# Tuning a nanobody against a MaoC domain dehydratase

The target is a MaoC domain protein dehydratase, possibly one domain of a larger protein.

Target sequence: MPSFNIREGGALPRRDFKADTVQLFLYNAAIWNPHRIHYDLSYTQEHEGHPQLLIDGPLQGDWLTQMVEEWLDGEGELTAFRYSNRQAAYIGEVLIAEGRVTSCDGMVAELSLCLTKQDGITTTVAVANVRFT

Starting nanobody: QVQLQESGGGLVQAGGSLRLSCAASGSGERIDIMGWYRQAPGKEREFVAGIDRDGSTDYADSVKGRFTISRDNDTVYLQMNSLKPEDTAVYYCAALATDLDDPNTHTIYWGQGTQVTVSS

The two are predicted to dock like this:
Amino acid sequence: MPSFNIREGGALPRRDFKADTVQLFLYNAAIWNPHRIHYDLSYTQEHEGHPQLLIDGPLQGDWLTQMVEEWLDGEGELTAFRYSNRQAAYIGEVLIAEGRVTSCDGMVAELSLCLTKQDGITTTVAVANVRFT
Amino acid sequence: QVQLQESGGGLVQAGGSLRLSCAASGSGERIDIMGWYRQAPGKEREFVAGIDRDGSTDYADSVKGRFTISRDNDTVYLQMNSLKPEDTAVYYCAALATDLDDPNTHTIYWGQGTQVTVSS
């Protein structure tokens, strides 16, 4: 049994995430091993003058796994993580990560997770399965 | 849903070899990437090797030249040569799958792990 109290409906600690250009570079370097994760600089030239960078869908998924791993605090492991990217998010936006326990039996749990923009738009939804050690 | 079944771990002398296998089974999803992670006691899980559907591979620097990943459909193998005591860890198979009906939905699966112990 983990050292913290697990119950259906229990909330994970909320996390806020904000990416900058350096963080996106470090993230891509860390996950480049699957060979499939890239991002491109998108750019409105003369009239805007500022590039816009998308926050990769896989990075948003990774942020949610970070929240789960912090919640587990070494007392469990992810066994599956299913995610769906819904909406784009851009550099400078704050994404709010929230989650809760949807089922548990003391040995395993299922979690429902999401990332939302400050205006309430959901960018990523996920389901995580964990096994307690 | 996908299930992963690992095999091939064990105890081996330094300089020896082991071959790990991981078979993915299930329906409703396409397996895009398979690979291996490892976790030594008191350390964080680290990437070891990965292979995608077209055969492209990648390796952690610490295992390049010693480990070889290969894939036959939904079964992945890790040939581990010139093993060192620092390779001692639980090795986890991992797979990234995409839902056949919703290409925006992905699932990462991890196996239960197989112990590799390299004695000096």

The site spans the target's strand residues Glu77 to Asn85, plus Trp32 in a loop and Pro34 in a helix. Numbering is sequential along each chain, with no antibody scheme. All structures and outcomes here are computed, and none has been tested experimentally.

## Variant 1

Problem: The nanobody's CDR2 Asp58 lies against target Asn33 and His35, Tyr59 grazes Asn33, and Asp54 has no steady contact. In CDR3, Asn104 bonds backbone to backbone with target Asn85. What do D54W, D58Q, Y59Q and N104Q do together?

Solution: Predicted affinity falls. The model cannot place the variant reliably, and no single substitution can be blamed.

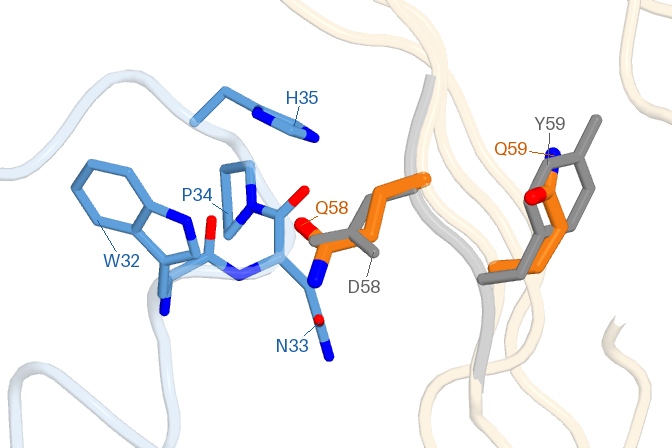
D58Q and Y59Q are overlaid on the earlier pose near Asn33 and His35, with old side chains gray, new ones orange and target residues blue. These views use one predicted model apiece and draw its polar contacts as dashes; the text counts only contacts that most of the models share.

## Variant 2

Problem: Thr105 in CDR3 rests on target Arg82 and hydrogen-bonds to Ser84. How does T105L fare?

Solution: It scores below the starting design, with no dependable pose. Leucine is larger and lacks a hydroxyl, so it probably forfeits the bond to Ser84.

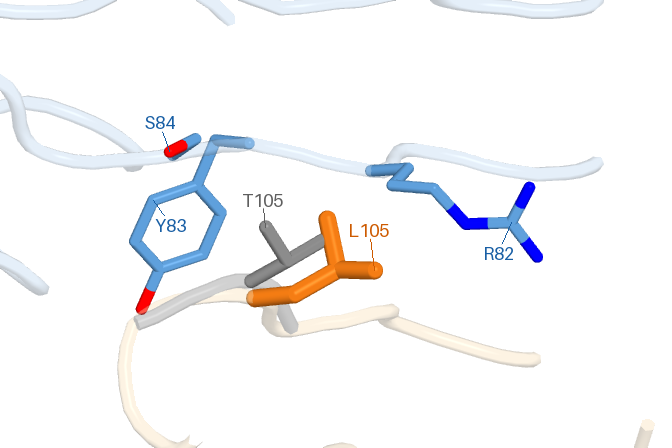
T105L is shown beside target Arg82, Tyr83 and Ser84.

## Variant 3

Problem: T105Q puts a polar side chain at that same Arg82 and Ser84 contact, while D54Y changes a CDR2 residue without a steady partner. What follows?

Solution: The pair is predicted to impair binding, and its placement is uncertain. Glutamine may be too long to mimic threonine, though Tyr54 could also be responsible.

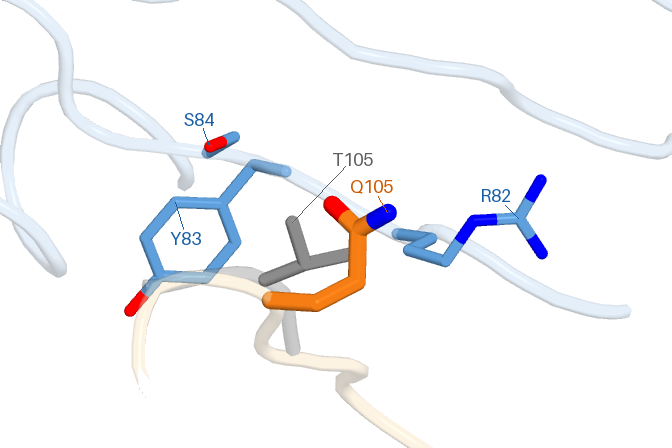
T105Q appears with target Arg82, Tyr83 and Ser84.

## Variant 4

Problem: Ile33 in CDR1 touches target Pro34, Asp52 has no steady partner, Thr105 meets Arg82 and Ser84, and Tyr109 brushes Thr79 and Ala80. What about I33W, D52Y, T105E and Y109S?

Solution: The variant is inferior by the score and has no trustworthy pose. Glutamate might seem a natural partner for Arg82, but this combination cannot test that idea.

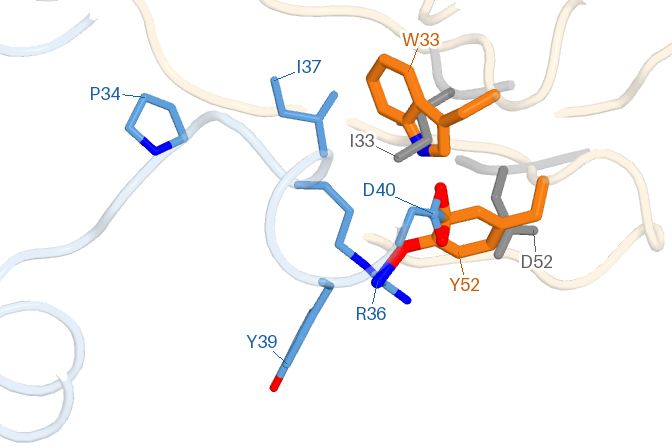
D52Y and I33W are drawn near target Pro34, Arg36 and Tyr39.

## Variant 5

Problem: What happens when I33Q alone replaces the hydrophobic contact with target Pro34?

Solution: Predicted affinity rises, making this the current lead. The pose shifts and Gln33 lies against target Trp32. A flexible, polar side chain may suit this edge of the interface better.

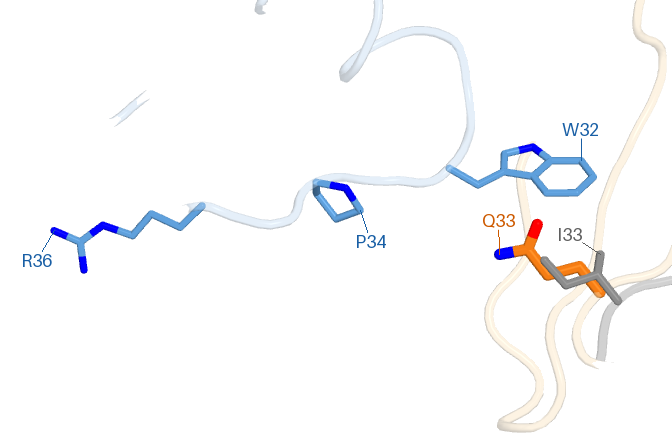
I33Q is shown with target Trp32, Pro34 and Arg36.

## Variant 6

Problem: The nanobody's Gln33 and Asp58 now both touch target Trp32. Thr105 still meets Arg82 and Ser84, and Thr107 both rests on and hydrogen-bonds to Arg82. How do Q33Y, D58N, T105P and T107S compare?

Solution: They score far below the current lead, with no reliable pose. Proline could distort this stretch of CDR3, but its effect is not isolated.

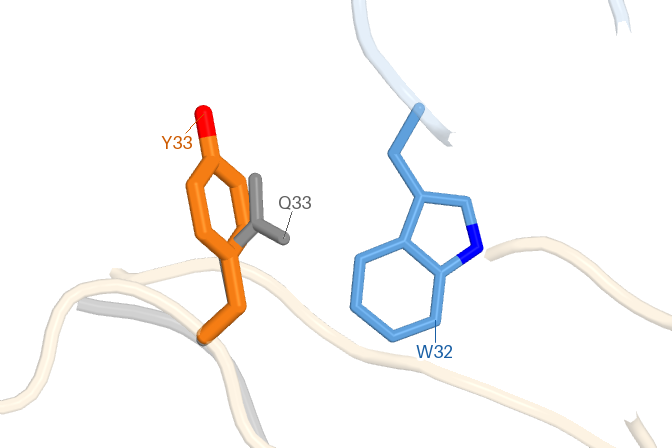
Q33Y is overlaid on the earlier pose beside target Trp32.

## Variant 7

Problem: CDR3 His106 lies against target Tyr83 and pairs with its backbone, while Ile108 pairs with the backbone of Phe81. What do H106Y and I108R change?

Solution: Predicted affinity is about level, so the current lead stays. Tyr106 keeps the histidine's contacts. In a shifted pose, Arg108 retains the backbone bond, leans on Phe81, forms a salt bridge with target Asp62 and hydrogen-bonds to the Pro58 backbone. The cost of confining a long, charged side chain may offset these gains.

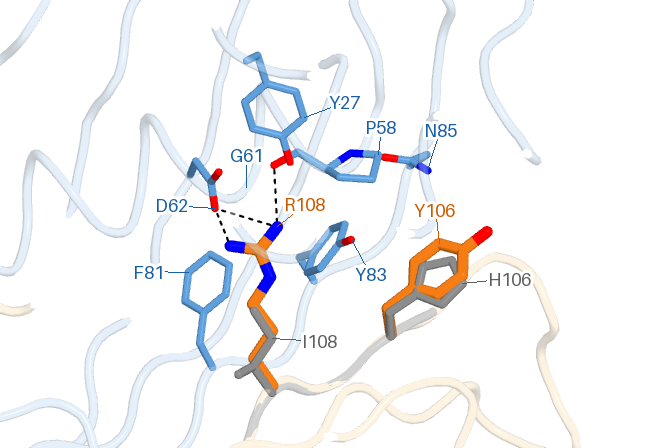
I108R and H106Y appear among target Pro58, Asp62, Phe81 and Tyr83.

## Variant 8

Problem: I108L swaps the residue paired with target Phe81 for its isomer. Does that matter?

Solution: Predicted affinity falls sharply, and no credible pose emerges. Isoleucine's branching favors strands, but arginine lacks that branching and was tolerated alongside Tyr106. The contacts leave this loss unexplained.

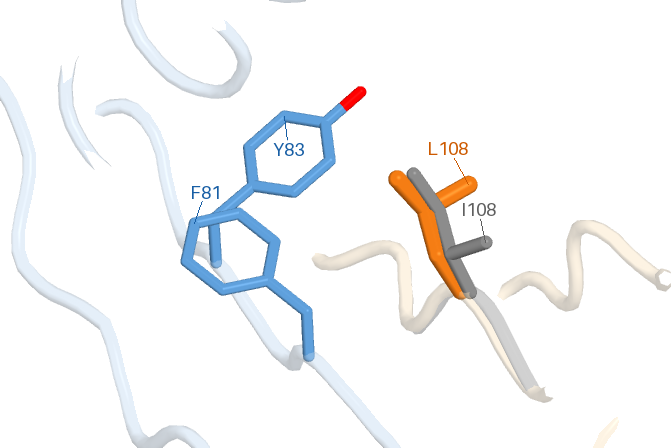
I108L is overlaid on the earlier pose near target Phe81 and Tyr83.

## Variant 9

Problem: Thr107 lies against target Arg82 and hydrogen-bonds to it. What does T107K do?

Solution: It is far inferior by the score and cannot be placed confidently. Lysine removes a small hydrogen-bond acceptor and brings positive charge near arginine, a likely mismatch.

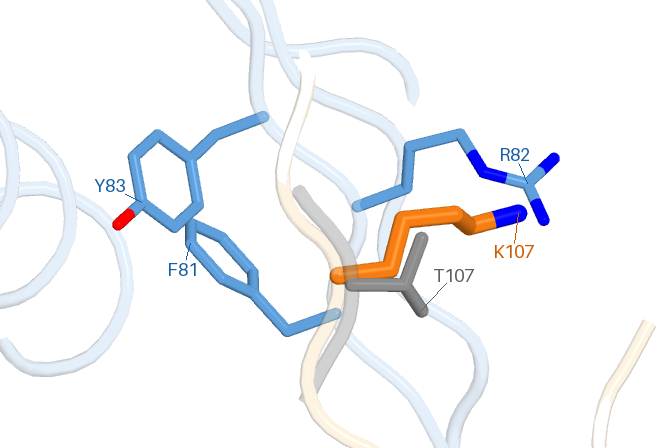
T107K is overlaid on the earlier pose by target Phe81, Arg82 and Tyr83.

## Variant 10

Problem: Gln33 touches target Trp32, Ile108 pairs with Phe81, and CDR2 Gly55 and Thr57 have no steady contacts. What is the effect of Q33I, G55R, T57P and I108T?

Solution: The set is predicted to impair binding severely, leaving the pose unresolved. It undoes the helpful I33Q, but the other substitutions may contribute too.

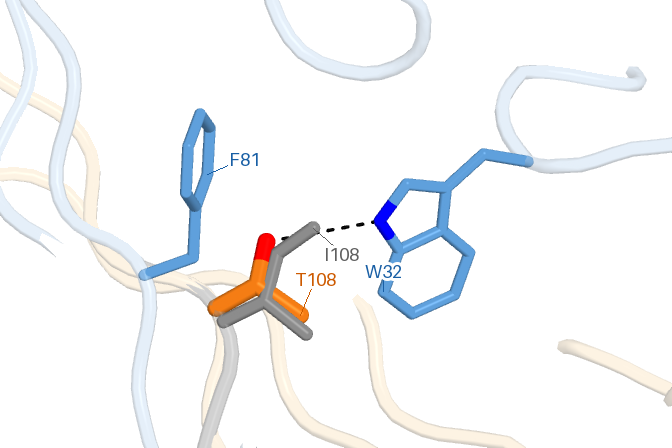
I108T is drawn with target Trp32 and Phe81.

## Variant 11

Problem: How does T107P, an uncharged replacement for the threonine bonded to target Arg82, perform?

Solution: It scores far below the current lead, without a dependable pose. Proline lacks both the hydroxyl and a backbone NH, and may bend the strand pairing. Together with T107K, this suggests that threonine itself suits the position.

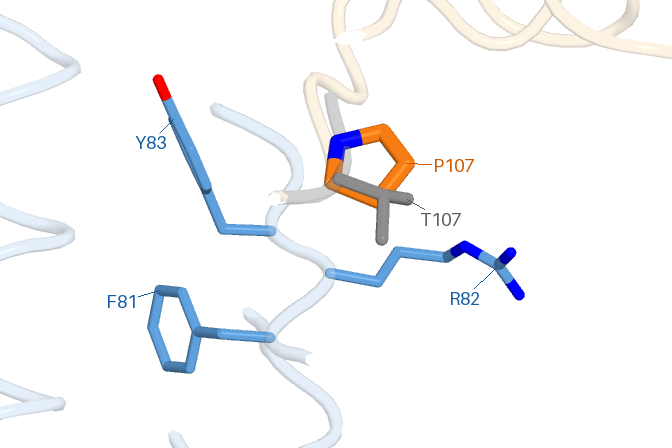
T107P is overlaid on the earlier pose by target Phe81, Arg82 and Tyr83.

## Variant 12

Problem: Neither Ser56 in CDR2 nor Leu96 in CDR3 steadily touches the target. What comes of S56T and L96F?

Solution: Predicted affinity rises, and both enter the current lead. Phe96 reaches target His35, while Thr56 stays out of contact. The new aromatic packing is the likelier cause, although the substitutions arrive together.

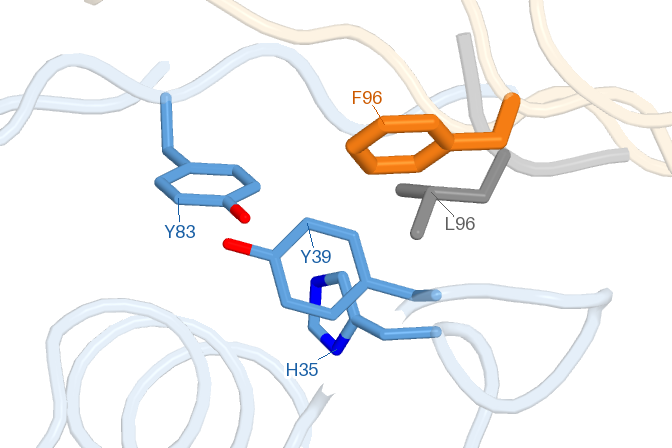
L96F is shown near target His35, Tyr39 and Tyr83.

## Variant 13

Problem: D52V and T56S alter CDR2 residues with no steady target partner. How does the variant compare?

Solution: It scores about the same, and neither substitution is kept. Neither new residue gains a contact. Reverting position 56 at no evident cost supports Phe96 as the source of the previous gain.

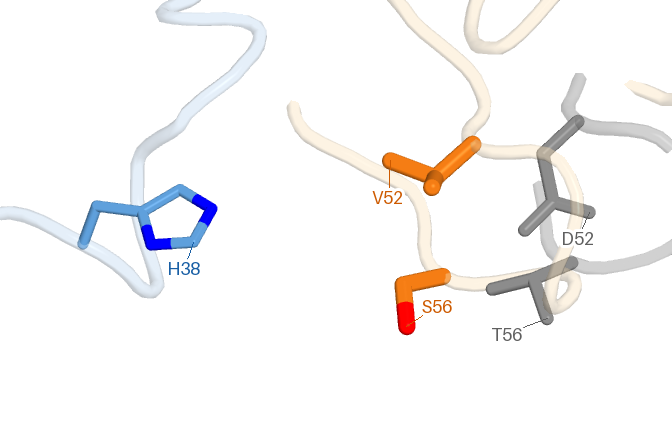
D52V and T56S appear with target His38.

## Variant 14

Problem: The nanobody's Asp58 now forms a salt bridge with target Arg36, and Asp99 with Arg82. Asn104 only skims Tyr83 to Asn85, and Ala94 has no steady contact. What about D58L, A94L, D99E and N104Q?

Solution: Predicted affinity falls. In a shifted pose, Leu58 lies against Trp32, Glu99 keeps the bridge and packs against Arg82, Gln104 pairs with the Asn85 backbone, and Leu94 makes no contact. The Arg36 bridge is gone, as is one from CDR1 Glu29 to Arg82, and these losses may outweigh the gains.

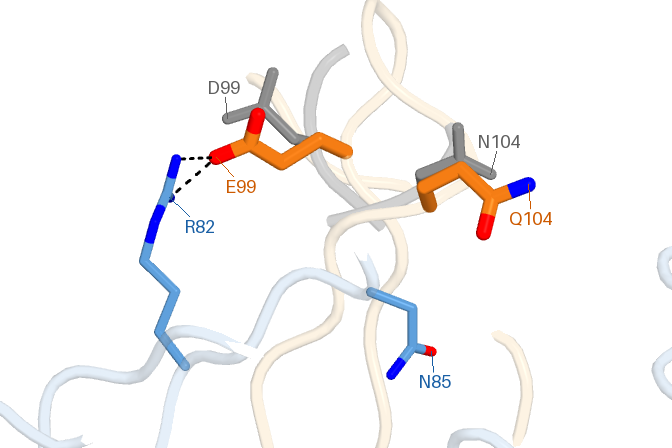
N104Q and D99E are drawn beside target Arg82 and Asn85.

## Variant 15

Problem: Ala94, at the base of CDR3, has no steady target contact. What does A94S do?

Solution: It is superior by the score and becomes the current lead. Ser94 gains no contact, but the pose shifts: Gln33 adds packing against target Pro34, and the nanobody's Gln112 hydrogen-bonds to Arg131. The effect seems indirect, perhaps through how the loop sits.

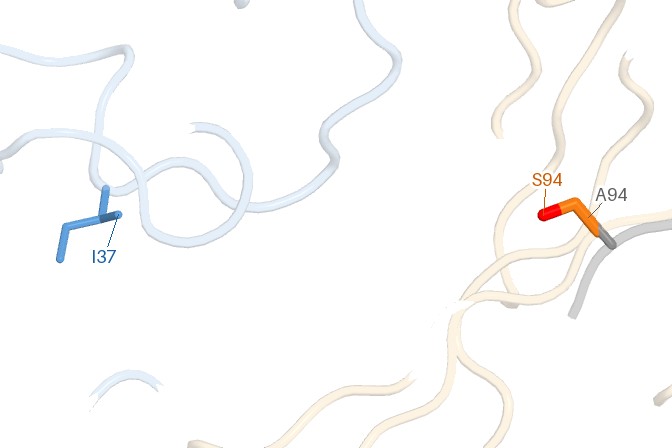
A94S is shown with target Ile37.

## Variant 16

Problem: Gln33 touches target Trp32 and Pro34. In CDR2, Asp58 rests on Trp32, Gly50 grazes it, and Tyr59 has no steady contact. How do Q33G, G50N, D58N and Y59P fare?

Solution: They are predicted to improve binding, and all are kept. The pose shifts, Asn58 only brushes Trp32 and Pro34, and the other new residues have no steady contacts. Loosening this edge may let the rest settle, but the contacts do not establish a cause.

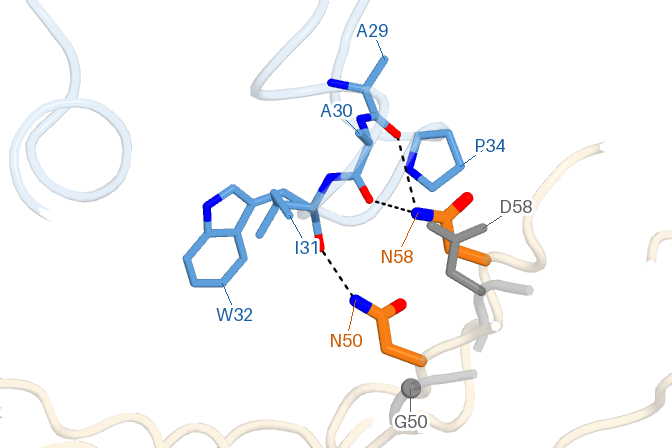
D58N and G50N appear near target Ile31, Trp32 and Pro34.

## What the target favors

Variant 16 is the best design, carrying I33G, G50N, S56T, D58N, Y59P, A94S and L96F. It scores far above the start, with a moderately confident predicted interface.

Final sequence: QVQLQESGGGLVQAGGSLRLSCAASGSGERIDGMGWYRQAPGKEREFVANIDRDGTTNPADSVKGRFTISRDNDTVYLQMNSLKPEDTAVYYCSAFATDLDDPNTHTIYWGQGTQVTVSS

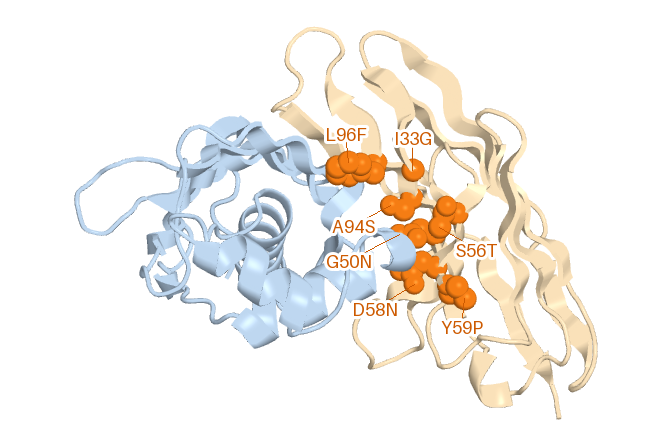
The final complex shows the target in pale blue, the nanobody in pale orange and side chains that differ from the start as orange spheres.

The predictions favor a binder that extends the target's sheet. The nanobody's Asn104, His106, Ile108 and Trp110 pair with the backbones of target Asn85, Tyr83, Phe81 and Thr79, respectively. Aromatic side chains cover this strand: His106 on Tyr83, Tyr109 on Ala80, and Trp110 along Leu78 to Phe81.

Target Arg82 is best served by acidic partners, Glu29 and Asp99, and by small hydroxyl-bearing Thr105 and Thr107, with Thr105 also bonding to Ser84. Target Glu77 takes a salt bridge from framework Arg45 and a hydrogen bond from Tyr92. Phe96 and Ser94 appear helpful without being steady contacts in the final pose, and close packing around target Trp32 seems dispensable.

The predictions argue against replacing either threonine, especially with lysine or proline at 107, and against leucine at 108. They give no reason to trade the salt bridges at Arg82 for extra packing.